Exploring mutations in a minibinder against a glutamine amidotransferase domain

The target was a glutamine amidotransferase domain-containing protein from Bdelloidea, and the sequence used may represent just one domain of it. Its binding site consisted of a beta strand available for backbone pairing, flanked by helices and loops rich in aromatic and other hydrophobic residues.

Target sequence: MLTKGSTSIMDNCMGYDFATEITFMPNATDSRLFGKNAPKSVLKYLQEEPVTANFHNYCMRPENFTADLTLSNFYKILSISEDLENKTFISTIESQKYPIFGVQWHPEKNGFEWRPNTTIPHSKNAVTVMQYMANFFTDQGKFISLLFFQ

Starting sequence of the 69-residue minibinder: RPLTFEEIVERILRRAGIDEDDDFRILLIPEDDGGDPVHFYFVAHDDDVYVFVYDPRSGRLRLVFERRN

Structure prediction before any mutation:
């Protein structure tokens, strides 16, 4: 049935407990999340350093996203990453119409979650990326503490 | 039966009392720790914060947290 399409487009992916860079799609500079108000340093860190923490066993492949017109009419891809098997997955999306922003990664973990034997990035630049993401959604860090609550 | 993306947004805004022309932002996190395949919608509106959980298998959208100031 068509309603099963969104769940059937997720692939198994080697994305549990690793940090990686993102690759911006050409349209990311026009986006609300990564456009003119995003500091160039944040965009540089995202591209050049492993500042995105990943904890997932399923992910969306770009080709499956593009083939699903319901999904691709509602959301656009902002960034992609490679999983631990070097297969491409979508890391960031943004709704065409609404201020909805989807991430496969966990920006909150960089500054606030320490677990032994994990790859969560805690560098100054990783924390700066986390702070930008938190401030984008709300000021003062209220949104950060909510993310930890989950 | 699964909700469409528009239906999910409409229900979130209605249950939170948010006008679609208001200044709000939603962070979508589709799955956490490889557990149940649910979608988290973290909603920020003014000083208010809401968390909804959507289950695409059942089409059920649940408000699981709110903080109003």
């Amino acid at each position: 049935m068509l309603t099963k399409g969104s769940t059937s487009i997720m692939d198994n992916c080697m994305g549990y407990d690793f940090a990686t860079e993102i690759t911006f799609m050409p349209n990311a500079t026009d986006s609300r999340l990564f456009g003119k108000n995003a500091p160039k340093s944040v965009l540089k860190y995202l591209q050049e350093e492993p500042v995105t923490a990943n904890f997932h066993n399923y992910c969306m492949r770009p080709e499956n996203f593009t083939a699903d017109l319901t999904l691709s009419n509602f959301y656009k891809i902002l960034s992609i990453s490679e999983d631990l098997e070097n297969k491409t997955f979508i890391s960031t999306i943004e709704s065409q119409k609404y201020p909805i922003f989807g991430v496969q990664w966990h920006p909150e973990k960089n500054g606030f979650e320490w677990r032994p034997n994990t790859t969560i990035p805690h560098s100054k630049n990783a924390v700066t990326v986390m702070q930008y993401m938190a401030n984008f959604f709300t000021d003062q860090g209220k949104f950060i503490s909510l993310l930890f609550f989950q | 039966r699964p909700l469409t993306f528009e239906e999910i947004v409409e229900r979130i805004l209605r249950r939170a009392g948010i006008d679609e022309d208001d200044d709000f932002r939603i962070l979508l996190i589709p799955e956490d720790d490889g557990g149940d395949p649910v979608h988290f919608y973290f909603v920020a509106h003014d000083d208010d914060v809401y968390v909804f959980v959507y289950d695409p298998r059942s089409g059920r959208l649940r408000l699981v947290f709110e903080r109003r100031n």

All structures and binding effects described here were predicted by computation, and none was measured experimentally.

In the starting model, the binder's first strand paired with the target backbone at P99, F101 and V103. Its first helix lay against target F74, Y75 and Y98, while its other strands covered the target helix bearing F143, L146 and L147. Each candidate was made from the parent sequence, meaning the best design so far, and compared with it. Mutated positions always refer to the binder.

Candidate 1 changed L to A at position 28 and Y to L at position 50. L28 had formed backbone hydrogen bonds with target F101 and V103 and rested against G102, whereas Y50, in the third strand, had no lasting target contact. The candidate scored far below the parent sequence and yielded no reliable model of the complex. This result alone could not show which mutation was responsible.

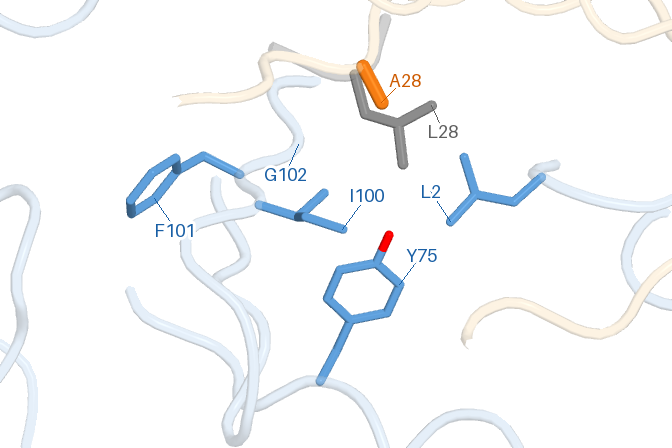
L to A at position 28 is shown with the old side chain in gray, the new one in orange, and target residues including F101 and G102 in blue. Dashes in these pictures mark polar contacts in a single prediction; only those that persist from model to model count as bonds in the text.

Candidate 2 carried only Y to L at position 50, the residue without a stable contact. It was predicted to be neutral and was not kept. The leucine also stayed clear of the target. By inference, losing L28 was the main problem in candidate 1, perhaps because alanine was too small to support the packing around the paired strands.

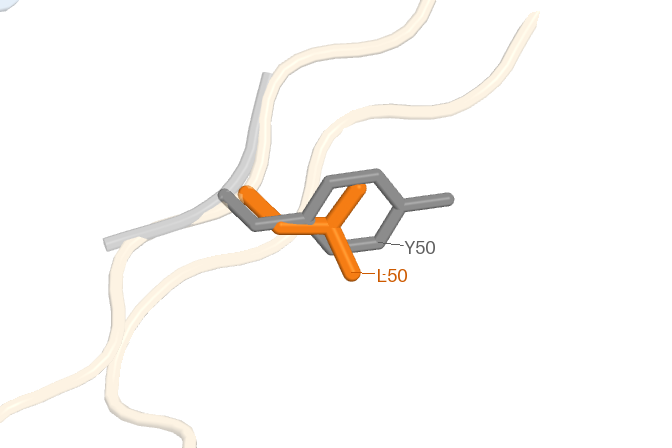
Y to L at position 50 is shown, with no target residue near enough to draw.

Candidate 3 combined V to I at position 9, L to A at position 28 and E to D at position 31. V9 had touched target Y98, L28 had paired with the target strand, and E31 had grazed target H106. The combination was predicted to be strongly deleterious, and the binder could not be placed with confidence. Alanine at position 28 was again the likely cause.

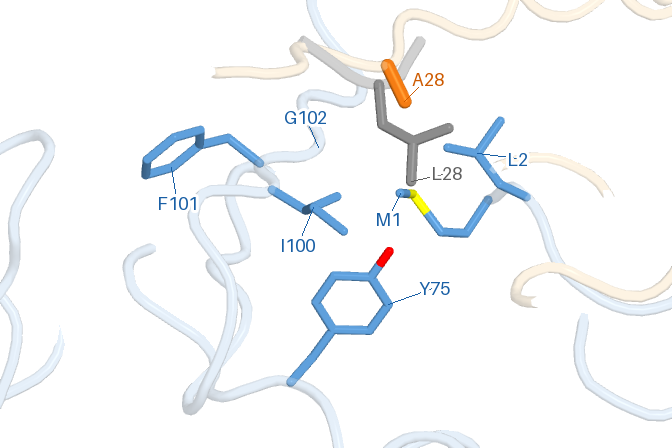
L to A at position 28 appears with target Y75, I100, F101 and G102.

Candidate 4 changed R to F at position 25. This first-strand arginine had lain against target F101, F136 and F137 and hydrogen bonded to the F136 backbone. The mutant was predicted to bind far more weakly, with no dependable bound arrangement. Although the surroundings were aromatic, they probably favored a flexible side chain with a polar tip that could reach the backbone.

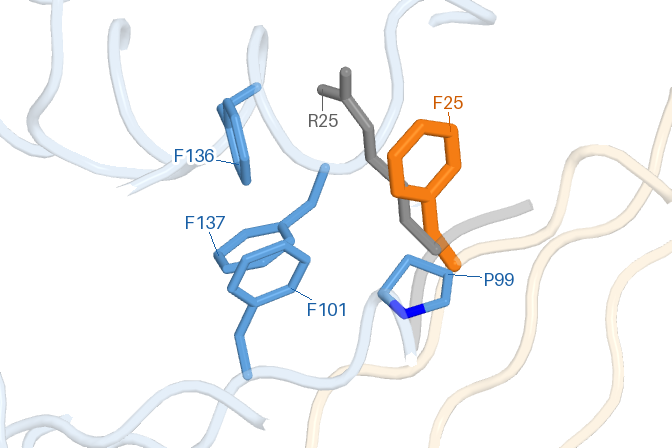
R to F at position 25 is shown among target P99, F101, F136 and F137.

Candidate 5 introduced E to I at position 6 and D to E at position 32. E6 had contacted target F74 and hydrogen bonded to Y98, while the binder's loop residue D32 had no regular partner. The pair scored below the parent sequence. I6 retained only the contact with target F74, and E32 gained hydrogen bonds to target N57 and Y58. The loss at the helix may have outweighed the gain at the loop, but the effects were not separated.

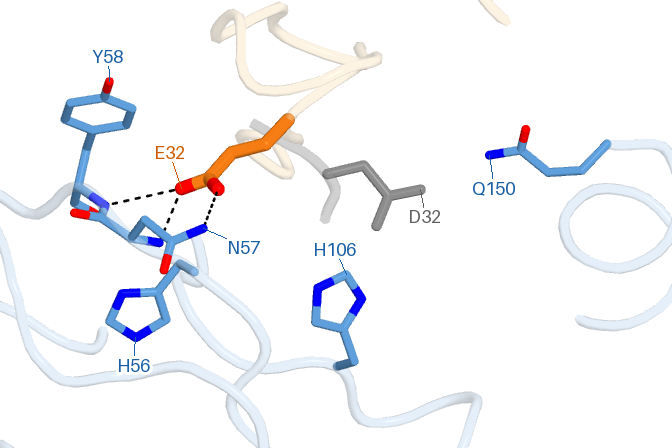
D to E at position 32 is shown beside target H56, N57 and Y58.

Candidate 6 changed L to E at position 28, I to E at position 29 and D to N at position 32. L28 and I29 had sat against target G102 and V103, respectively, and D32 had been unengaged. Much weaker binding was predicted. E28 kept the backbone pairing but lost the packing against target G102, and E29 came close to target E108, a like charge. These probable costs seemed to exceed any benefit from a hydrogen bond between N32 and target K109.

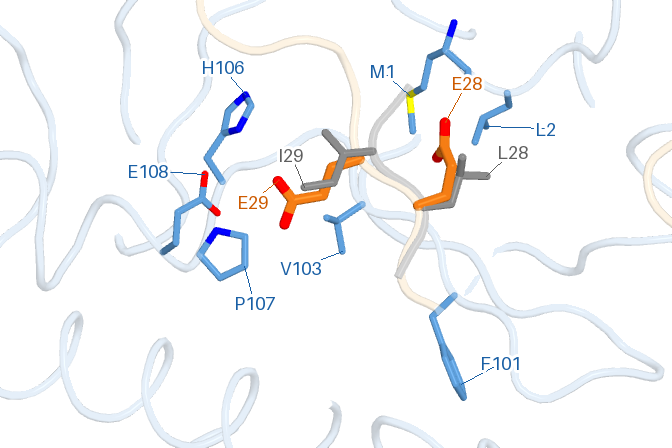
L to E at position 28 and I to E at position 29 appear with target F101, V103 and E108.

Candidate 7 brought together E to V at position 6, P to R at position 30 and F to L at position 40. E6 had engaged target F74 and Y98, while P30 and F40 had only brushed target V103 and Q150, respectively. It scored far below the parent sequence. No trustworthy complex emerged, so contacts could not explain the drop.

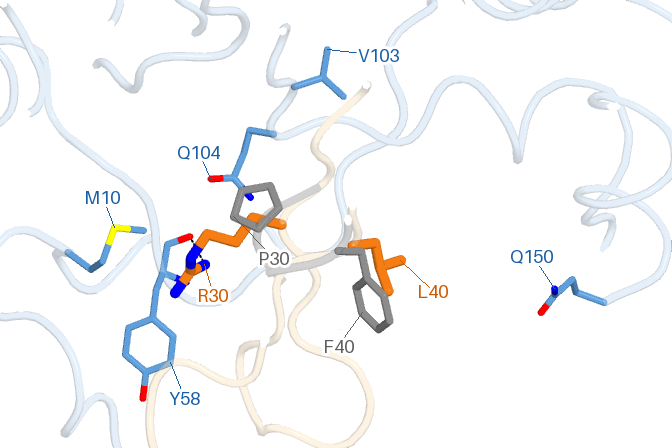
P to R at position 30 and F to L at position 40 are shown with target M10, V103, Q104 and Q150.

Candidate 8 changed F to W at position 5, a helix residue that had nestled against target T70, L71, F74 and Y75. The mutation was predicted to be beneficial, and this candidate became the parent sequence. W5 kept target L71, F74 and Y75 and reached S6 in place of T70. Binder V9 gained packing against target F74 and I100, and binder E6 formed a salt bridge with target K97. The indole may have helped by adjusting how the whole helix sat.

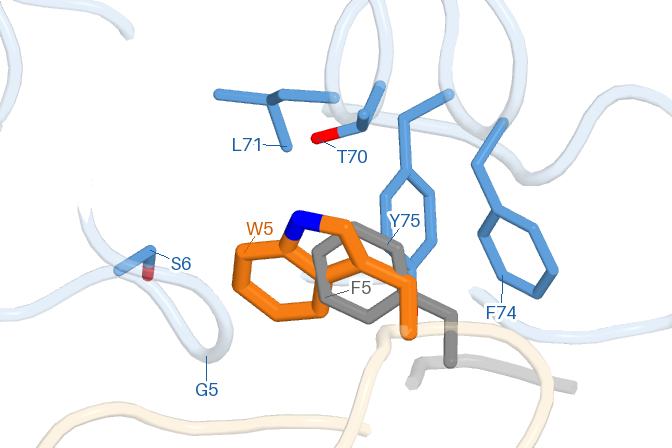
F to W at position 5 is shown with target S6, T70, L71, F74 and Y75.

Candidate 9 changed F to Y at position 65, in the fourth strand. In the new parent sequence, F65 had no persistent target contact. The mutant was predicted to bind more weakly. Y65 reached target F143, but binder W5 lost target S6 and binder E20 lost a salt bridge with target K97. The local contacts offered no clear explanation.

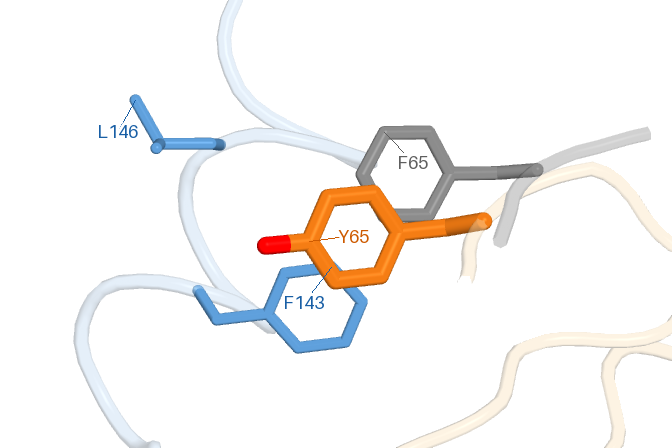
F to Y at position 65 appears beside target F143 and L146.

Candidate 10 altered the second strand, with F to Y at position 42 and A to F at position 44. F42 had made only glancing contact with target L146, L147 and Q150, as had A44 with target F137. The candidate scored above the parent sequence, and both mutations were carried forward. Y42 settled against target L146, and F44 against target F137 and T138. Together, the rings probably filled space that had been loosely packed.

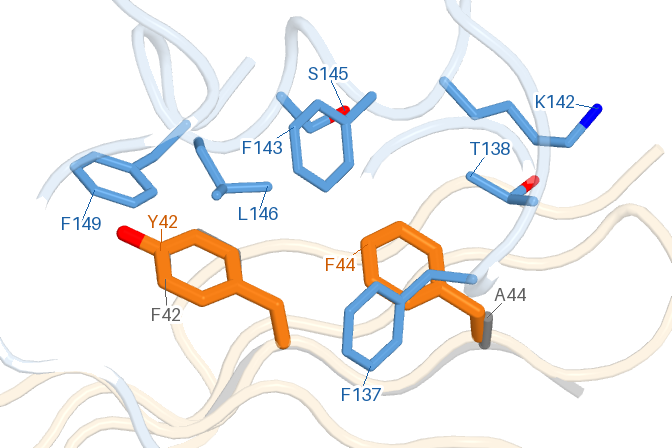
F to Y at position 42 and A to F at position 44 are shown with target F137, T138, F143 and L146.

Candidate 11 changed E to V at position 20, R to K at position 25 and I to T at position 26. E20 had touched target Y98, R25 had bonded to the target F136 backbone, and I26 had paired with target P99 and F101 while contacting I100. The set was predicted to be highly deleterious and gave no credible binding geometry. Lysine's shorter reach and threonine's smaller nonpolar surface could both have undermined the central strand.

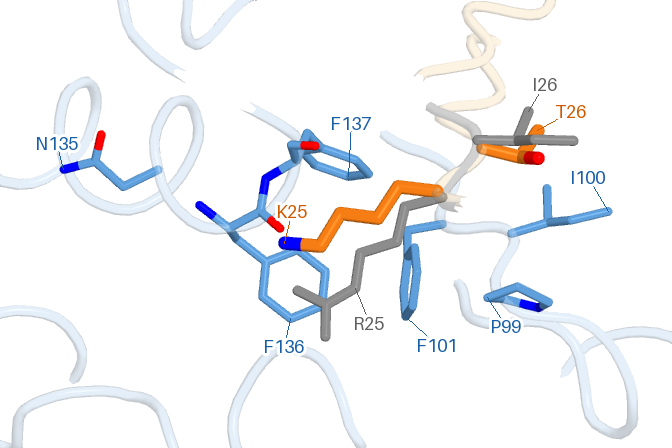
R to K at position 25 and I to T at position 26 are overlaid on the parent's pose near target I100, F101 and F136.

Candidate 12 combined W to F at position 5, L to E at position 28 and P to L at position 56. W5 had contacted target L71, F74 and Y75, L28 had lain along the target strand, and P56 had skimmed target T7. It scored far below the parent sequence. F5 lost target L71, L56 found no stable partner, and E28 again kept its backbone bonds without packing against target G102. This suggested that pairing alone was insufficient, although undoing the tryptophan probably contributed.

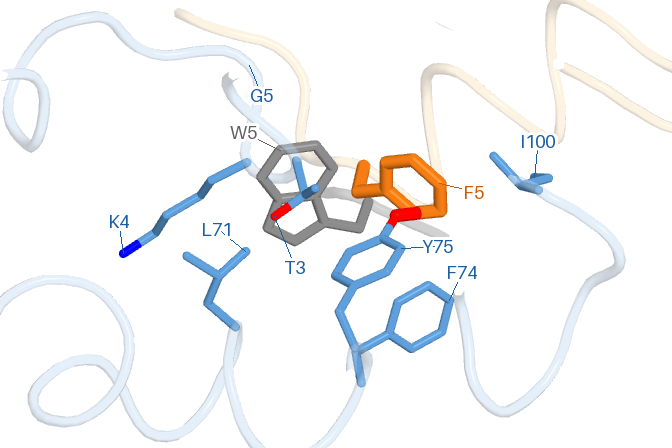
W to F at position 5 appears with target L71, F74 and Y75.

Candidate 13 changed E to K at position 6, L to R at position 28 and F to K at position 40. E6 had bonded to target K97 and Y98, L28 had covered target G102, and F40 had leaned on target F149. Binding was predicted to be much weaker, and no convincing complex was found. Repulsion from target K97 and the placement of charges on nonpolar surfaces were plausible causes.

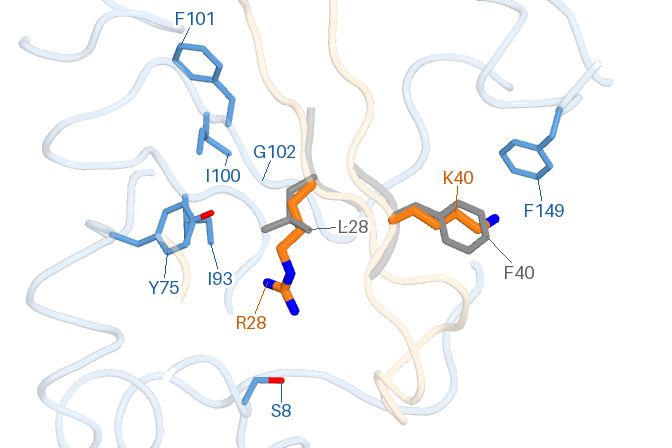
L to R at position 28 and F to K at position 40 are overlaid on the parent's pose with target I100, G102 and F149.

Candidate 14 carried F to Y at position 24, I to S at position 29 and R to E at position 67. F24 had rested on target P99 and I29 on target V103, while R67 had scarcely reached target K142. These mutations were predicted to be strongly deleterious. Y24 kept its contact, but S29 nearly lost target V103, E67 was unengaged, and the binder shifted. Removing hydrophobic bulk from the central strand was a likely contributor.

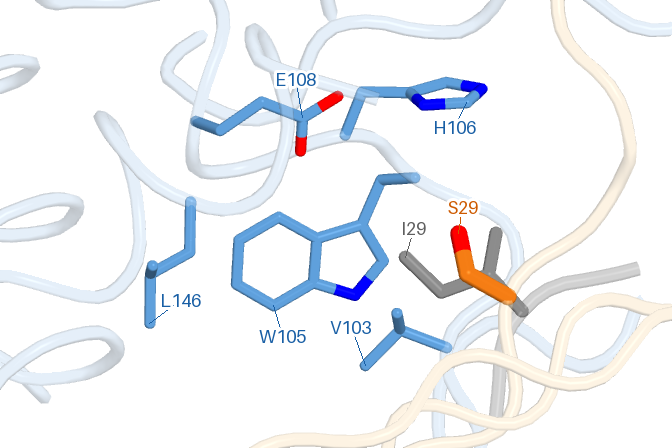
I to S at position 29 is shown near target V103, W105 and H106.

Candidate 15 changed V to A at position 9, I to M at position 29 and P to I at position 30. V9 had contacted target F74, Y98 and I100, while I29 and P30 had met target V103 and Q104, respectively. Predicted to bind more tightly, it became the parent sequence. M29 spanned target V103, H106 and L147, and I30 reached target M10. A9 gave up target I100, but binder E10 gained bonds to target K97 and Y98. Broader hydrophobic coverage from the strand may explain the gain, though no mutation was tested alone.

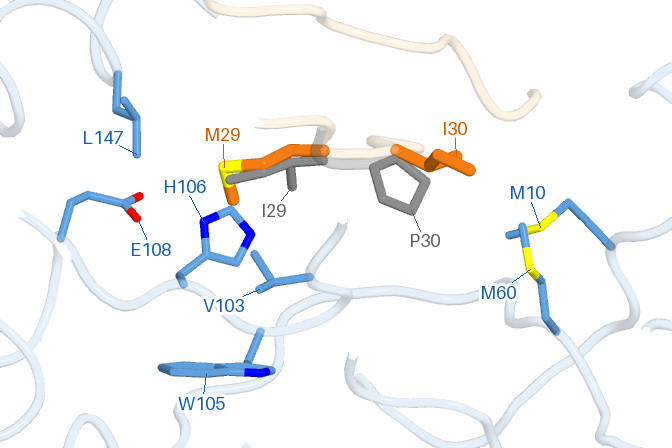
I to M at position 29 and P to I at position 30 appear with target M10, V103, H106 and L147.

Candidate 16 paired F to R at position 40 with V to A at position 49. F40 had touched target Q150, and V49 had touched target L146. It scored about level with the parent sequence, which was retained. R40 kept only a faint contact, and A49 still reached target L146, suggesting some tolerance at this edge of the interface.

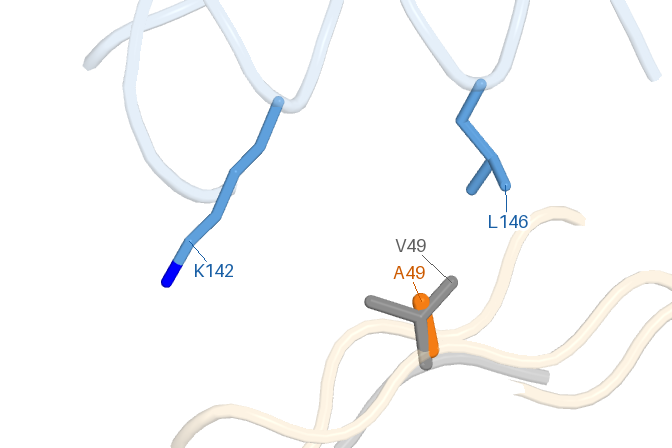
V to A at position 49 is shown beside target K142 and L146.

Candidate 17 changed W to A at position 5, E to W at position 6 and L to M at position 27. W5 had contacted target S6, M60, L71 and Y75, E6 had engaged target F74 and K97, and L27 had sat among target F137, F143 and L147. The combination was predicted to be neutral and was not adopted. A5 touched target F74 and Y75, W6 lay against target F74 and K97, and M27 added target V103 and P107. The new packing may have offset the missing ring at position 5.

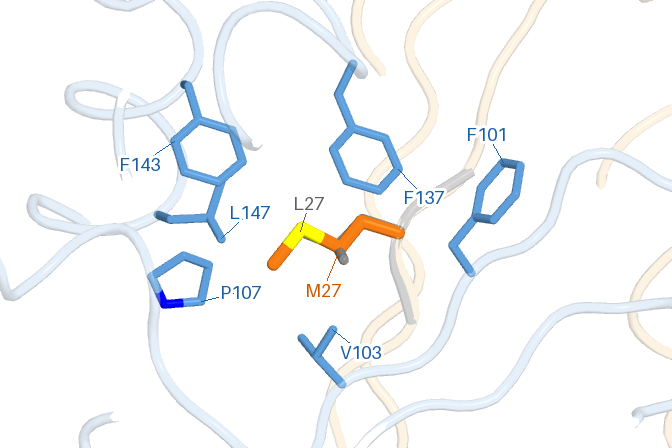
L to M at position 27 appears among target V103, P107, F137, F143 and L147.

Candidate 18 changed L to A at position 13, where the helix had leaned on target Y98. Predicted binding was essentially unchanged, and the parent sequence stayed. A13 lost the contact, but binder E6 regained its hydrogen bond to target Y98, so other helix residues may have compensated.

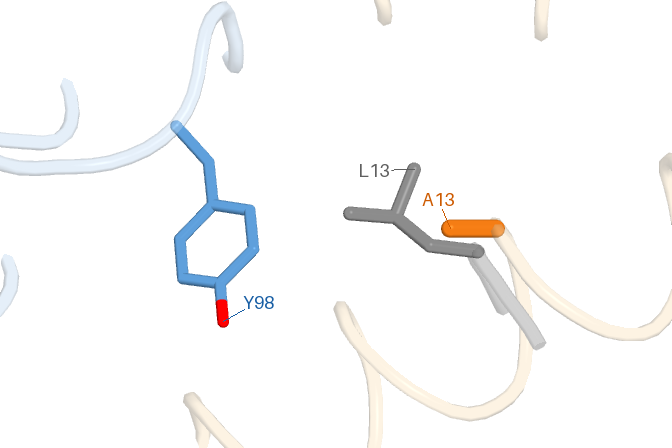
L to A at position 13 is shown with target Y98.

Candidate 19 combined L to Y at position 27, L to N at position 28 and Y to P at position 41. L27 had contacted target F137, F143 and L147, L28 had paired with target F101 and V103, and Y41 had grazed target Y75. It scored far below the parent sequence. Y27 retained the hydrophobic partners, but N28 lost target G102 and the bond to V103, P41 made no stable contact, and the binder moved. Poorer strand pairing and distortion of the binder's sheet by proline were both possible reasons.

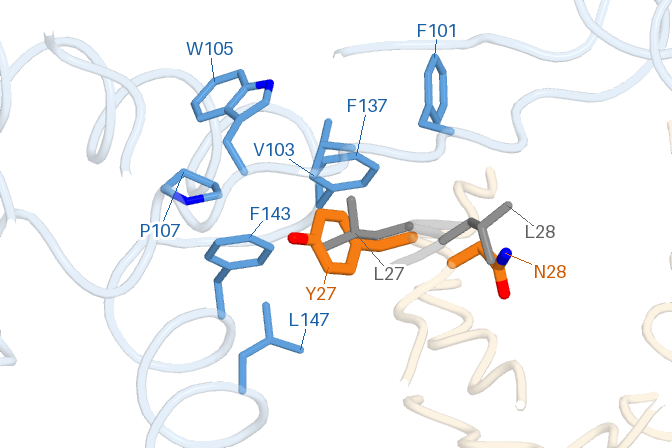
L to Y at position 27 and L to N at position 28 appear with target F101, V103, F137 and F143.

The best design overall was candidate 15, which had a confidently modelled interface and scored far above the starting sequence. It carried F to W at position 5, V to A at position 9, I to M at position 29, P to I at position 30, F to Y at position 42 and A to F at position 44.

Final sequence: RPLTWEEIAERILRRAGIDEDDDFRILLMIEDDGGDPVHFYYVFHDDDVYVFVYDPRSGRLRLVFERRN

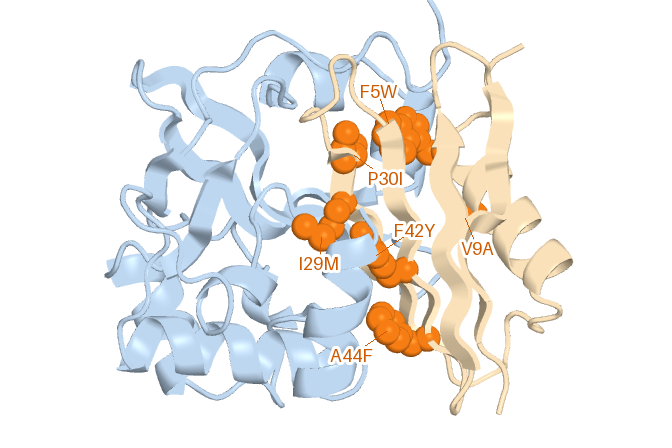
The whole final complex is shown with the target in pale blue, the binder in pale orange, and side chains that differ from the start as orange spheres.

The predictions favored a binder built around a strand that paired with target P99, F101 and V103 through binder positions 26 and 28. The preferred strand had arginine at position 25, bonding to the target F136 backbone, followed by a hydrophobic run: isoleucine at 26, leucine or possibly methionine at 27, leucine at 28, and methionine and isoleucine at 29 and 30. On one flank, the models favored tryptophan over phenylalanine at position 5, against target L71 and Y75, with binder glutamates near target K97 and Y98. On the other, they favored aromatic residues at positions 42 and 44 together, against target L146 and F137.

Binder positions 13, 49 and 50 appeared tolerant of smaller hydrophobic residues. The predictions argued against replacing R25 or L28, and against combinations that put charged or small polar residues into the hydrophobic run, particularly an acid at position 29 beside target E108.